Side-chain chemistry at a nanobody interface with a DUF721 protein

The target, a DUF721 domain-containing protein from Burkholderiales, or possibly one domain of it: MSPARSLSRTYSLEQAAGEAPALAALMDRARRSRHLLEQVLHRIPPGLRPQVQAGPLDDTQWCLLVSNPSAATKLRHLTPLLLQDLSQLDAQVTGIRIKIQSGGR

The starting binder, a nanobody of 116 residues: QVQLQESGGGLVQAGGSLRLSCAASGNTSRITYMGWYRQAPGKEREFVAGIEGGGTLYADSVKGRFTISRDNAKNTVYLQMNSLKPEDTAVYYCAALEDDYTRVYWGQGTQVTVSS

Predicted starting complex, target first:
């Protein structure tokens, strides 16, 4: 398959300059999302943890990814506790969406 | 815009029963989940029981003793607590969630005290 980058060094520098702030913001949001999950992981039973992954993070909406509908139901019941913890951590998250991975049901 | 009001708490002897109620008022049309949580002194708040779309889930510590039910016409959820133990002593909180975008509402709590 073609590599993601096939541009010359000149085009890559221009592309990097135009993309660097967006890429940095995306990476920062991904790191923040994983950090939030770590901070509330104690609320999630050990058996459920492998089925939960950090997902997209908007300014106030946080997505958690789950592997199947049963995991989604269990995690939804924990959502009030997660949001309470995040509020006490001043995380600015006011809502959690739960989305089943595309490979799931 | 949604308010939750718990009632039914009190003092009861071990082995006894109590029935908690949580009435939701305000803009309740988007409320799809309601549940009960509890917090004992010096402990973190924990999940007790939840109901959504007729499906229920219970914490292991209360399975077989507690029953959650809901009257959608009254936007009220109930927790029937049987075979109560001193370990069940806590402030019980009702919570409600909106549909696909989770917005949480909490009640003020009701005290349940189980004496041995």
């Amino acid at each position: 398959m073609s590599p993601a980058r096939s541009l010359s060094r000149t085009y890559s520098l221009e592309q990097a300059a135009g993309e660097a702030p967006a890429l940095a913001a995306l990476m920062d949001r991904a790191r923040r999302s994983r950090h939030l999950l770590e901070q509330v992981l104690h609320r999630i039973p050990p058996g459920l943890r492998p089925q939960v992954q950090a997902g997209p993070l908007d300014d106030t909406q946080w997505c958690l990814l789950v592997s199947n509908p049963s995991a989604a139901t269990k995690l939804r019941h924990l959502t009030p506790l997660l949001l309470q913890d995040l509020s006490q951590l001043d995380a600015q998250v006011t809502g959690i969406r739960i989305k089943i991975q595309s490979g799931g049901r | 815009q949604v308010q939750l009001q718990e009632s039914g708490g009190g003092l009861v002897q071990a082995g006894g029963s109590l029935r908690l109620s949580c009435a939701a008022s305000g803009n309740t049309s988007r409320i799809t989940y309601m549940g009960w949580y509890r917090q004992a002194p010096g402990k973190e708040r924990e999940f007790v029981a939840g109901i959504e779309g007729g499906g229920t889930l219970y914490a292991d510590s209360v399975k077989g003793r507690f029953t959650i039910s809901r009257d959608n016409a009254k936007n009220t959820v109930y927790l029937q607590m049987n075979s109560l133990k001193p370990e069940d002593t806590a402030v019980y909180y009702c919570a409600a969630l909106e549909d696909d975008y989770t917005r949480v509402y909490w009640g003020q709590g009701t005290q349940v005290t189980v004496s041995s």

The site is mostly helical, centered on target residues Thr73 to Gln84, with His42 and Arg43 on another helix and a strand contribution around Ile96. Numbering runs sequentially along each chain, without an antibody scheme. All structures and outcomes here come from computation, so they are plausible predictions that no experiment has checked.

At the start, the binder's CDR loops surround target Arg76 and His77 and reach across Pro80. Its framework also takes part: Tyr37, Phe47 and Trp106 lie against the central stretch, while Glu44 and Arg45 meet target Arg43. Each round mutates the working design, meaning the best so far, and is compared with it.

Round 1 tests Leu97→Glu in CDR3, where the leucine packs against target Thr79 and Pro80. The mutation is predicted to be tolerated, with no real gain, and is not kept. Glutamate still touches Pro80, hydrogen-bonds to Thr79 and forms a salt bridge with target Arg76. These polar contacts may only repay the cost of stripping water from a charged group.

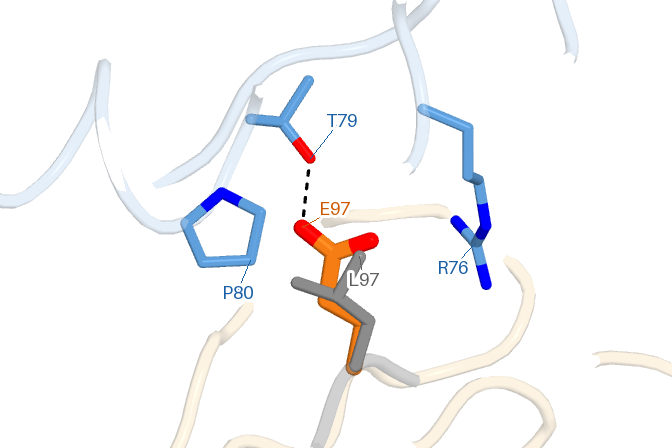
Leu97→Glu beside Arg76, Thr79 and Pro80, with the old side chain gray, the new one orange and target residues blue. Throughout, dashed lines are the polar contacts of just the one model drawn; only those that persist from model to model count as bonds in the text.

Round 2 brings Thr32→Trp to CDR1, replacing a threonine that hydrogen-bonds to target Arg76. Predicted affinity falls sharply, and the mutation is dropped. The model finds no reliable placement for the binder, so new contacts cannot be read. Probably the large indole ring does not fit where a small polar group sat.

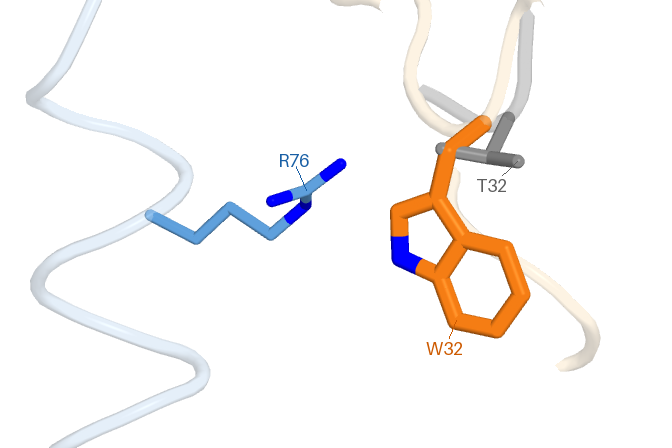
Thr32→Trp, overlaid on the earlier pose, with target Arg76.

Round 3 combines Leu57→Arg + Glu98→Lys. Leu57 in CDR2 rests on target Lys74 and His77, and Glu98 in CDR3 hydrogen-bonds through its backbone to target Arg76. The pair is predicted to be severely damaging and is discarded. No dependable binding arrangement emerges. Both mutations add positive charge near a basic patch, so repulsion is a reasonable guess, though neither can be blamed separately.

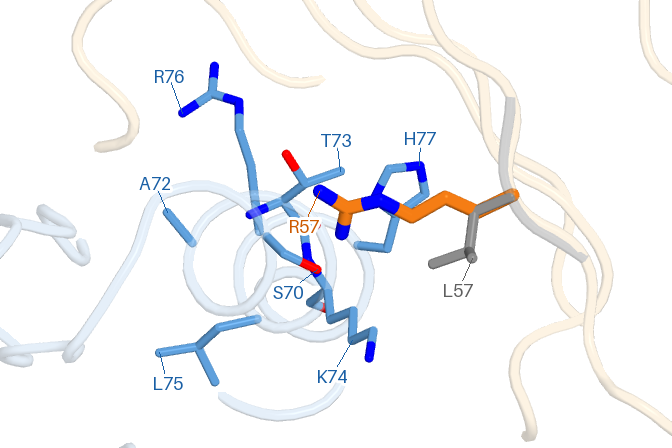
Leu57→Arg, overlaid on the earlier pose, with target Ser70 and Ala72 through His77.

In round 4, Asp100→Asn alters a CDR3 residue that only grazes target Arg97. Predicted affinity holds level, so aspartate stays. The asparagine brushes target Gln61 instead, and binder Leu97 picks up contact with target Arg76. A charge this peripheral apparently contributes little.

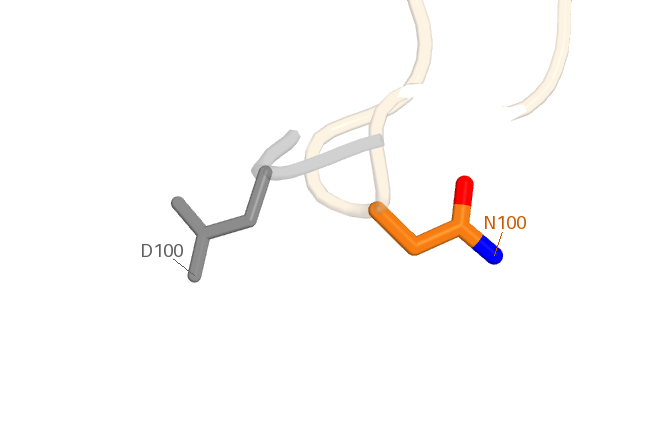
Asp100→Asn, with no target residue near enough to draw.

Round 5 pairs Leu57→His + Arg103→Glu. The leucine lies against target Lys74 and His77, while Arg103 in CDR3 makes glancing contact with target Thr94. This variant is expected to be a far weaker binder and is set aside. Its position on the target is too uncertain to interpret. Histidine may be a poor substitute for a nonpolar contact, or the charge reversal may disturb CDR3.

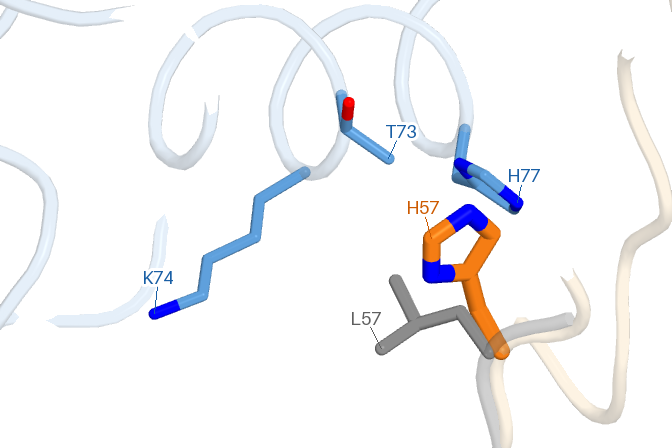
Leu57→His, overlaid on the earlier pose, with target Thr73, Lys74 and His77.

Round 6 tries Asp99→Gly, at a CDR3 position just within reach of target Arg76. The change is computed to be neutral and is not adopted. Glycine has no lasting target contact; elsewhere, binder Trp106 gains target Leu81 and binder Arg45 loses target Gln84. The aspartate seems dispensable despite its nearness to an arginine.

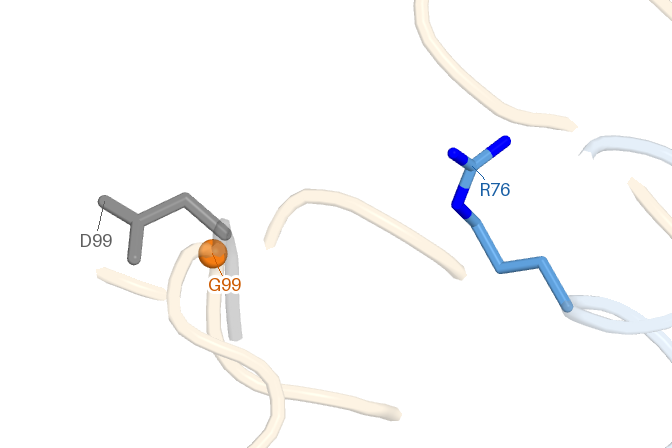
Asp99→Gly near target Arg76.

Round 7 makes Thr56→Ile + Leu57→Trp in CDR2. Thr56 has no persistent target contact, and Leu57 packs on target Lys74 and His77. The combination is predicted to boost binding and becomes the working design. Trp57 now lies against target Thr73, while Ile56 stays clear of the target. A broad ring can cover more helix surface than leucine, making tryptophan the likelier contributor, but isoleucine could help by shaping the loop.

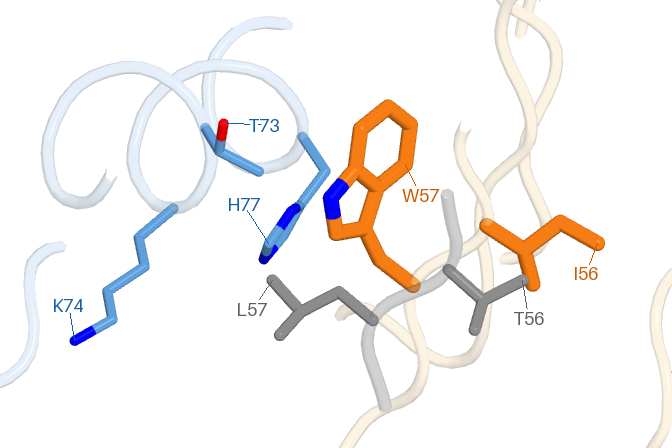
Thr56→Ile + Leu57→Trp with target Thr73, Lys74 and His77.

Round 8 introduces Glu52→Val + Ala95→Arg. Glu52 in CDR2 packs against target Arg76 and forms a salt bridge with it, and Ala95 in CDR3 sits against target Pro80. The result is computed to be strongly unfavorable, so both are abandoned. The model cannot settle on a complex. Losing the ion pair could matter, as could forcing a long, charged side chain into an alanine's space.

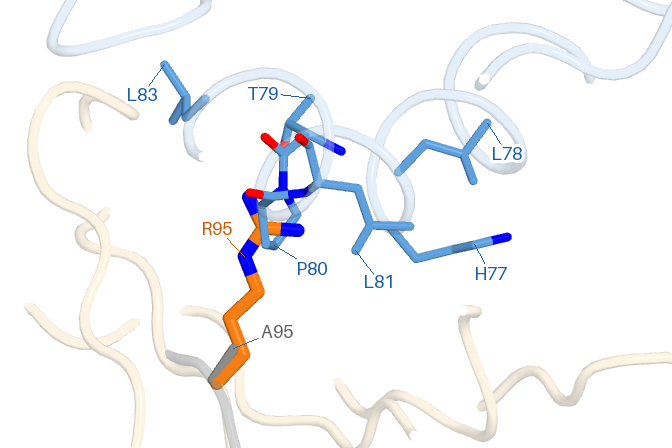
Ala95→Arg, overlaid on the earlier pose, with target His77 through Leu81 and Leu83.

Round 9 turns to Tyr33→Arg in CDR1, where the tyrosine packs on target His77. Predicted affinity is essentially unchanged, and the working design stands. Arg33 lies against target Arg76, bringing like charges together. Binder Glu52 loses its packing on Arg76, and binder Trp57 shifts from target Thr73 to Lys74. New packing may offset the repulsion; a positive charge here is evidently not always costly.

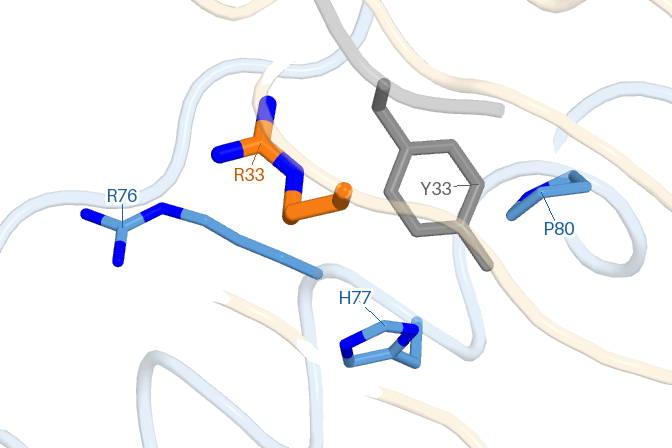
Tyr33→Arg with target Arg76, His77 and Pro80.

Round 10 takes the same tyrosine, still against target His77, and makes Tyr33→Ser. This mutation is predicted to be advantageous and is carried forward. Serine keeps the His77 contact. Binder Phe47 gains target Leu78 and binder Trp57 gains target Lys74, while binder Ala95 and Val104 lose target Pro80 and Leu83, respectively. A smaller side chain may let the helix settle closer to the neighboring aromatic rings, which bulky arginine would not allow.

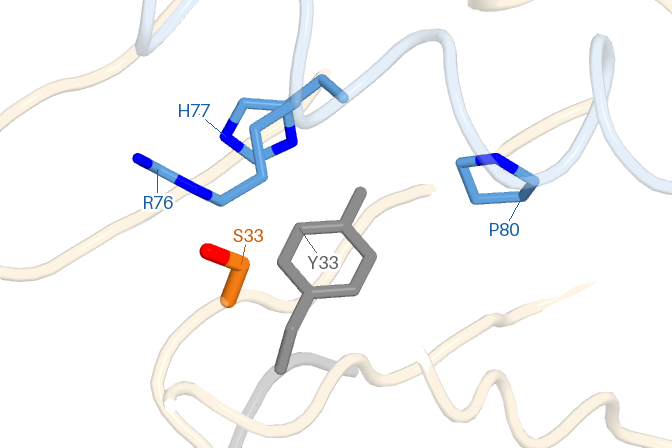
Tyr33→Ser with target Arg76, His77 and Pro80.

Round 11 tests Asp100→Tyr, replacing the aspartate that skims target Arg97. The variant is expected to be neither a stronger nor a weaker binder, and is not retained. Tyrosine only brushes target Ile96 and Arg97, and binder Thr102 stops packing on Ile96. The ring seems to find little surface to cover.

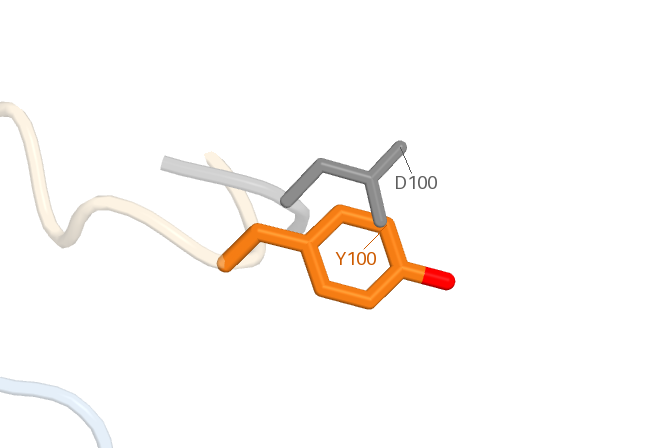
Asp100→Tyr, with no target residue close enough to show.

Round 12 repeats Asp100→Asn on the present working design, where the aspartate still lightly touches target Arg97. It is predicted to be tolerated without benefit, and aspartate remains. Asparagine keeps the faint contact, while binder Thr102 loses both its packing and its hydrogen bond with target Ile96. That this costs nothing evident suggests those contacts are of little importance.

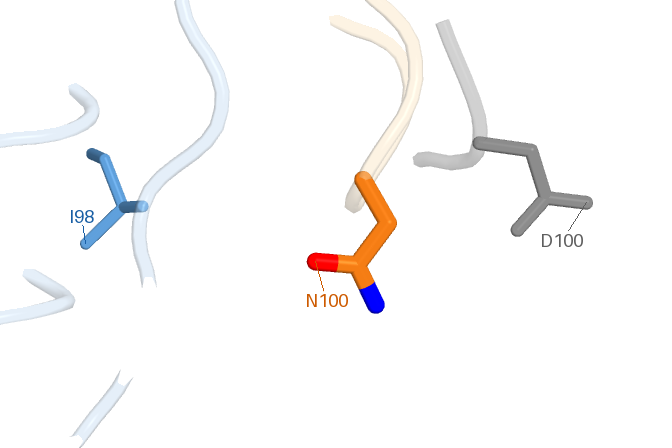
Asp100→Asn with target Ile98.

Round 13 joins Met34→Phe + Ile51→Thr, in CDR1 and CDR2; both original residues have marginal contact with target His77. Predicted affinity hardly moves, and neither is kept. Each new residue hydrogen-bonds to His77 through its backbone. Such bonds need no particular side chain, which may explain the indifference.

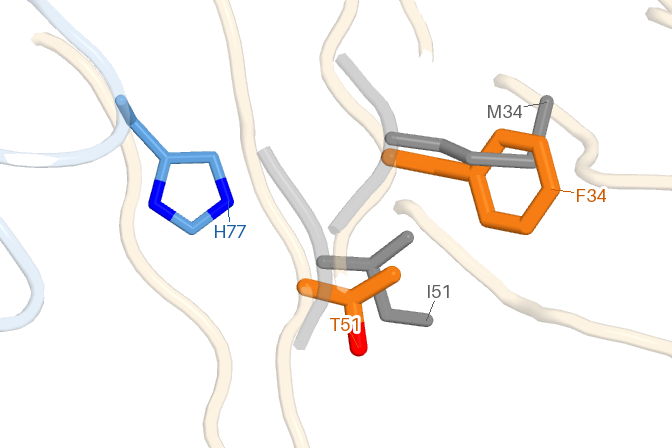
Met34→Phe + Ile51→Thr with target His77.

Round 14 makes Glu52→Ser. The glutamate currently packs on target Thr73 and Arg76 and holds its salt bridge to Arg76. The substitution is computed to be neutral, and glutamate stays. Serine only grazes target Thr73 and His77, and binder Thr102 loses its packing on target Ile96. The salt bridge therefore looks dispensable. This shifts suspicion for round 8 toward Ala95→Arg, although valine is not serine and the background differs.

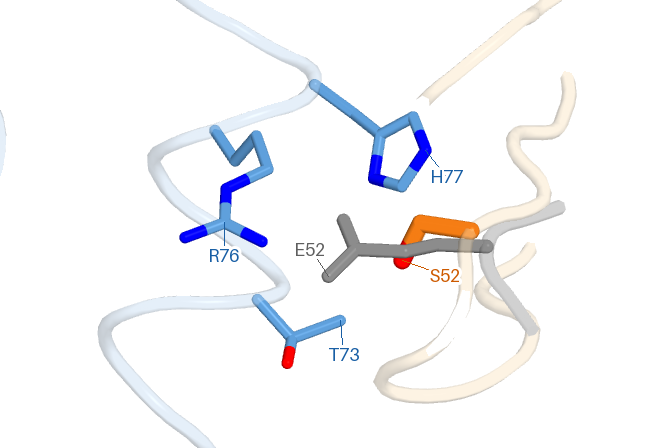
Glu52→Ser with target Thr73, Arg76 and His77.

Round 15 combines Leu97→Ile + Thr102→Gly in CDR3. Leu97 now packs on target Arg76 and Pro80, while Thr102 packs on target Gly95 and Ile96 and hydrogen-bonds to the Ile96 backbone. Predicted affinity rises, and both mutations enter the working design. Ile97 adds target His77 to the leucine's contacts, whereas Gly102 only skims target Leu83, Gly95 and Ile96. Binder Ala95 and Val104 regain target Pro80 and Leu83. The branched isoleucine may fit better, or glycine may free the loop to settle on the helix; their contributions cannot be separated.

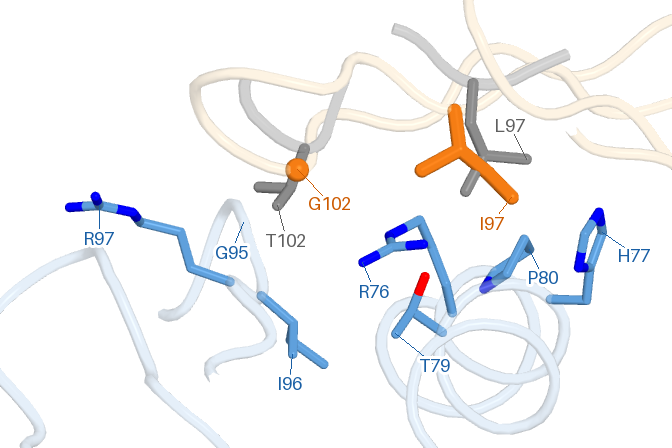
Leu97→Ile + Thr102→Gly with target Arg76, His77, Thr79, Pro80, Gly95, Ile96 and Arg97.

Round 16 tries Ile51→Ser in CDR2, where the isoleucine's backbone now hydrogen-bonds to target His77. The mutation is predicted neither to boost nor to diminish binding, and is left out. Serine makes the same bond, consistent with a contact that depends on the main chain.

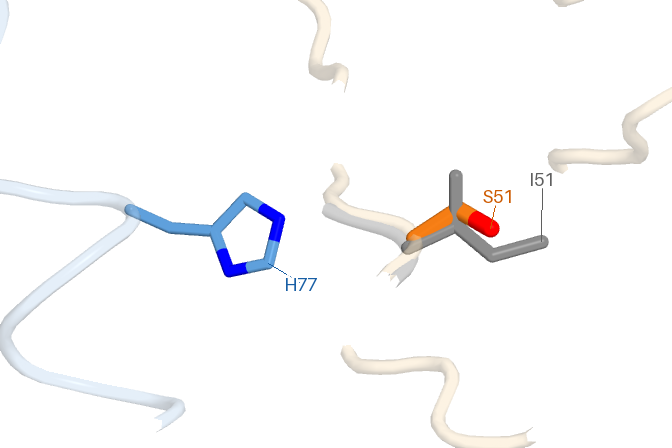
Ile51→Ser with target His77.

The best design overall is the one from round 15, carrying Tyr33→Ser + Thr56→Ile + Leu57→Trp + Leu97→Ile + Thr102→Gly. It is expected to be a much stronger binder than the start, and its interface is modelled with confidence.

Its sequence: QVQLQESGGGLVQAGGSLRLSCAASGNTSRITSMGWYRQAPGKEREFVAGIEGGGIWYADSVKGRFTISRDNAKNTVYLQMNSLKPEDTAVYYCAAIEDDYGRVYWGQGTQVTVSS

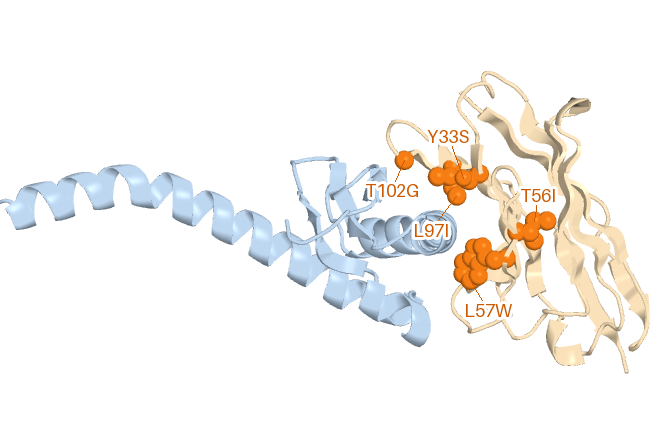
The whole final complex, target pale blue and binder pale orange, with side chains that differ from the start as orange spheres.

The predictions favor a binder that packs closely along the target's helical stretch from Thr73 to Leu83. They prefer a small residue at binder position 33 against target His77. They also favor tryptophan at 57, finally covering target Lys74, His77 and Leu78, and isoleucine at 97, over target Arg76, His77 and Pro80, though these succeed only in company with Ile56 and Gly102, respectively. Binder Ala95 and Val104 supply compact nonpolar contacts at target Pro80.

The framework carries much of the remaining interface. Binder Tyr37, Phe47 and Trp106 provide aromatic packing, and binder Glu44 and Arg45 hold target Arg43. These positions are never mutated, so only their contacts argue for keeping them. Binder positions 34 and 51 bond through the backbone and accept the substitutions tried, as do the peripheral positions 99 and 100.

Salt bridges to target Arg76 bring little predicted benefit, whether added from binder position 97 or retained at 52. The predictions warn most directly against tryptophan at binder position 32. With less certainty, since these come from paired mutations, they also disfavor a large charged residue at 95, arginine or histidine at 57, and charge reversals at 98 and 103.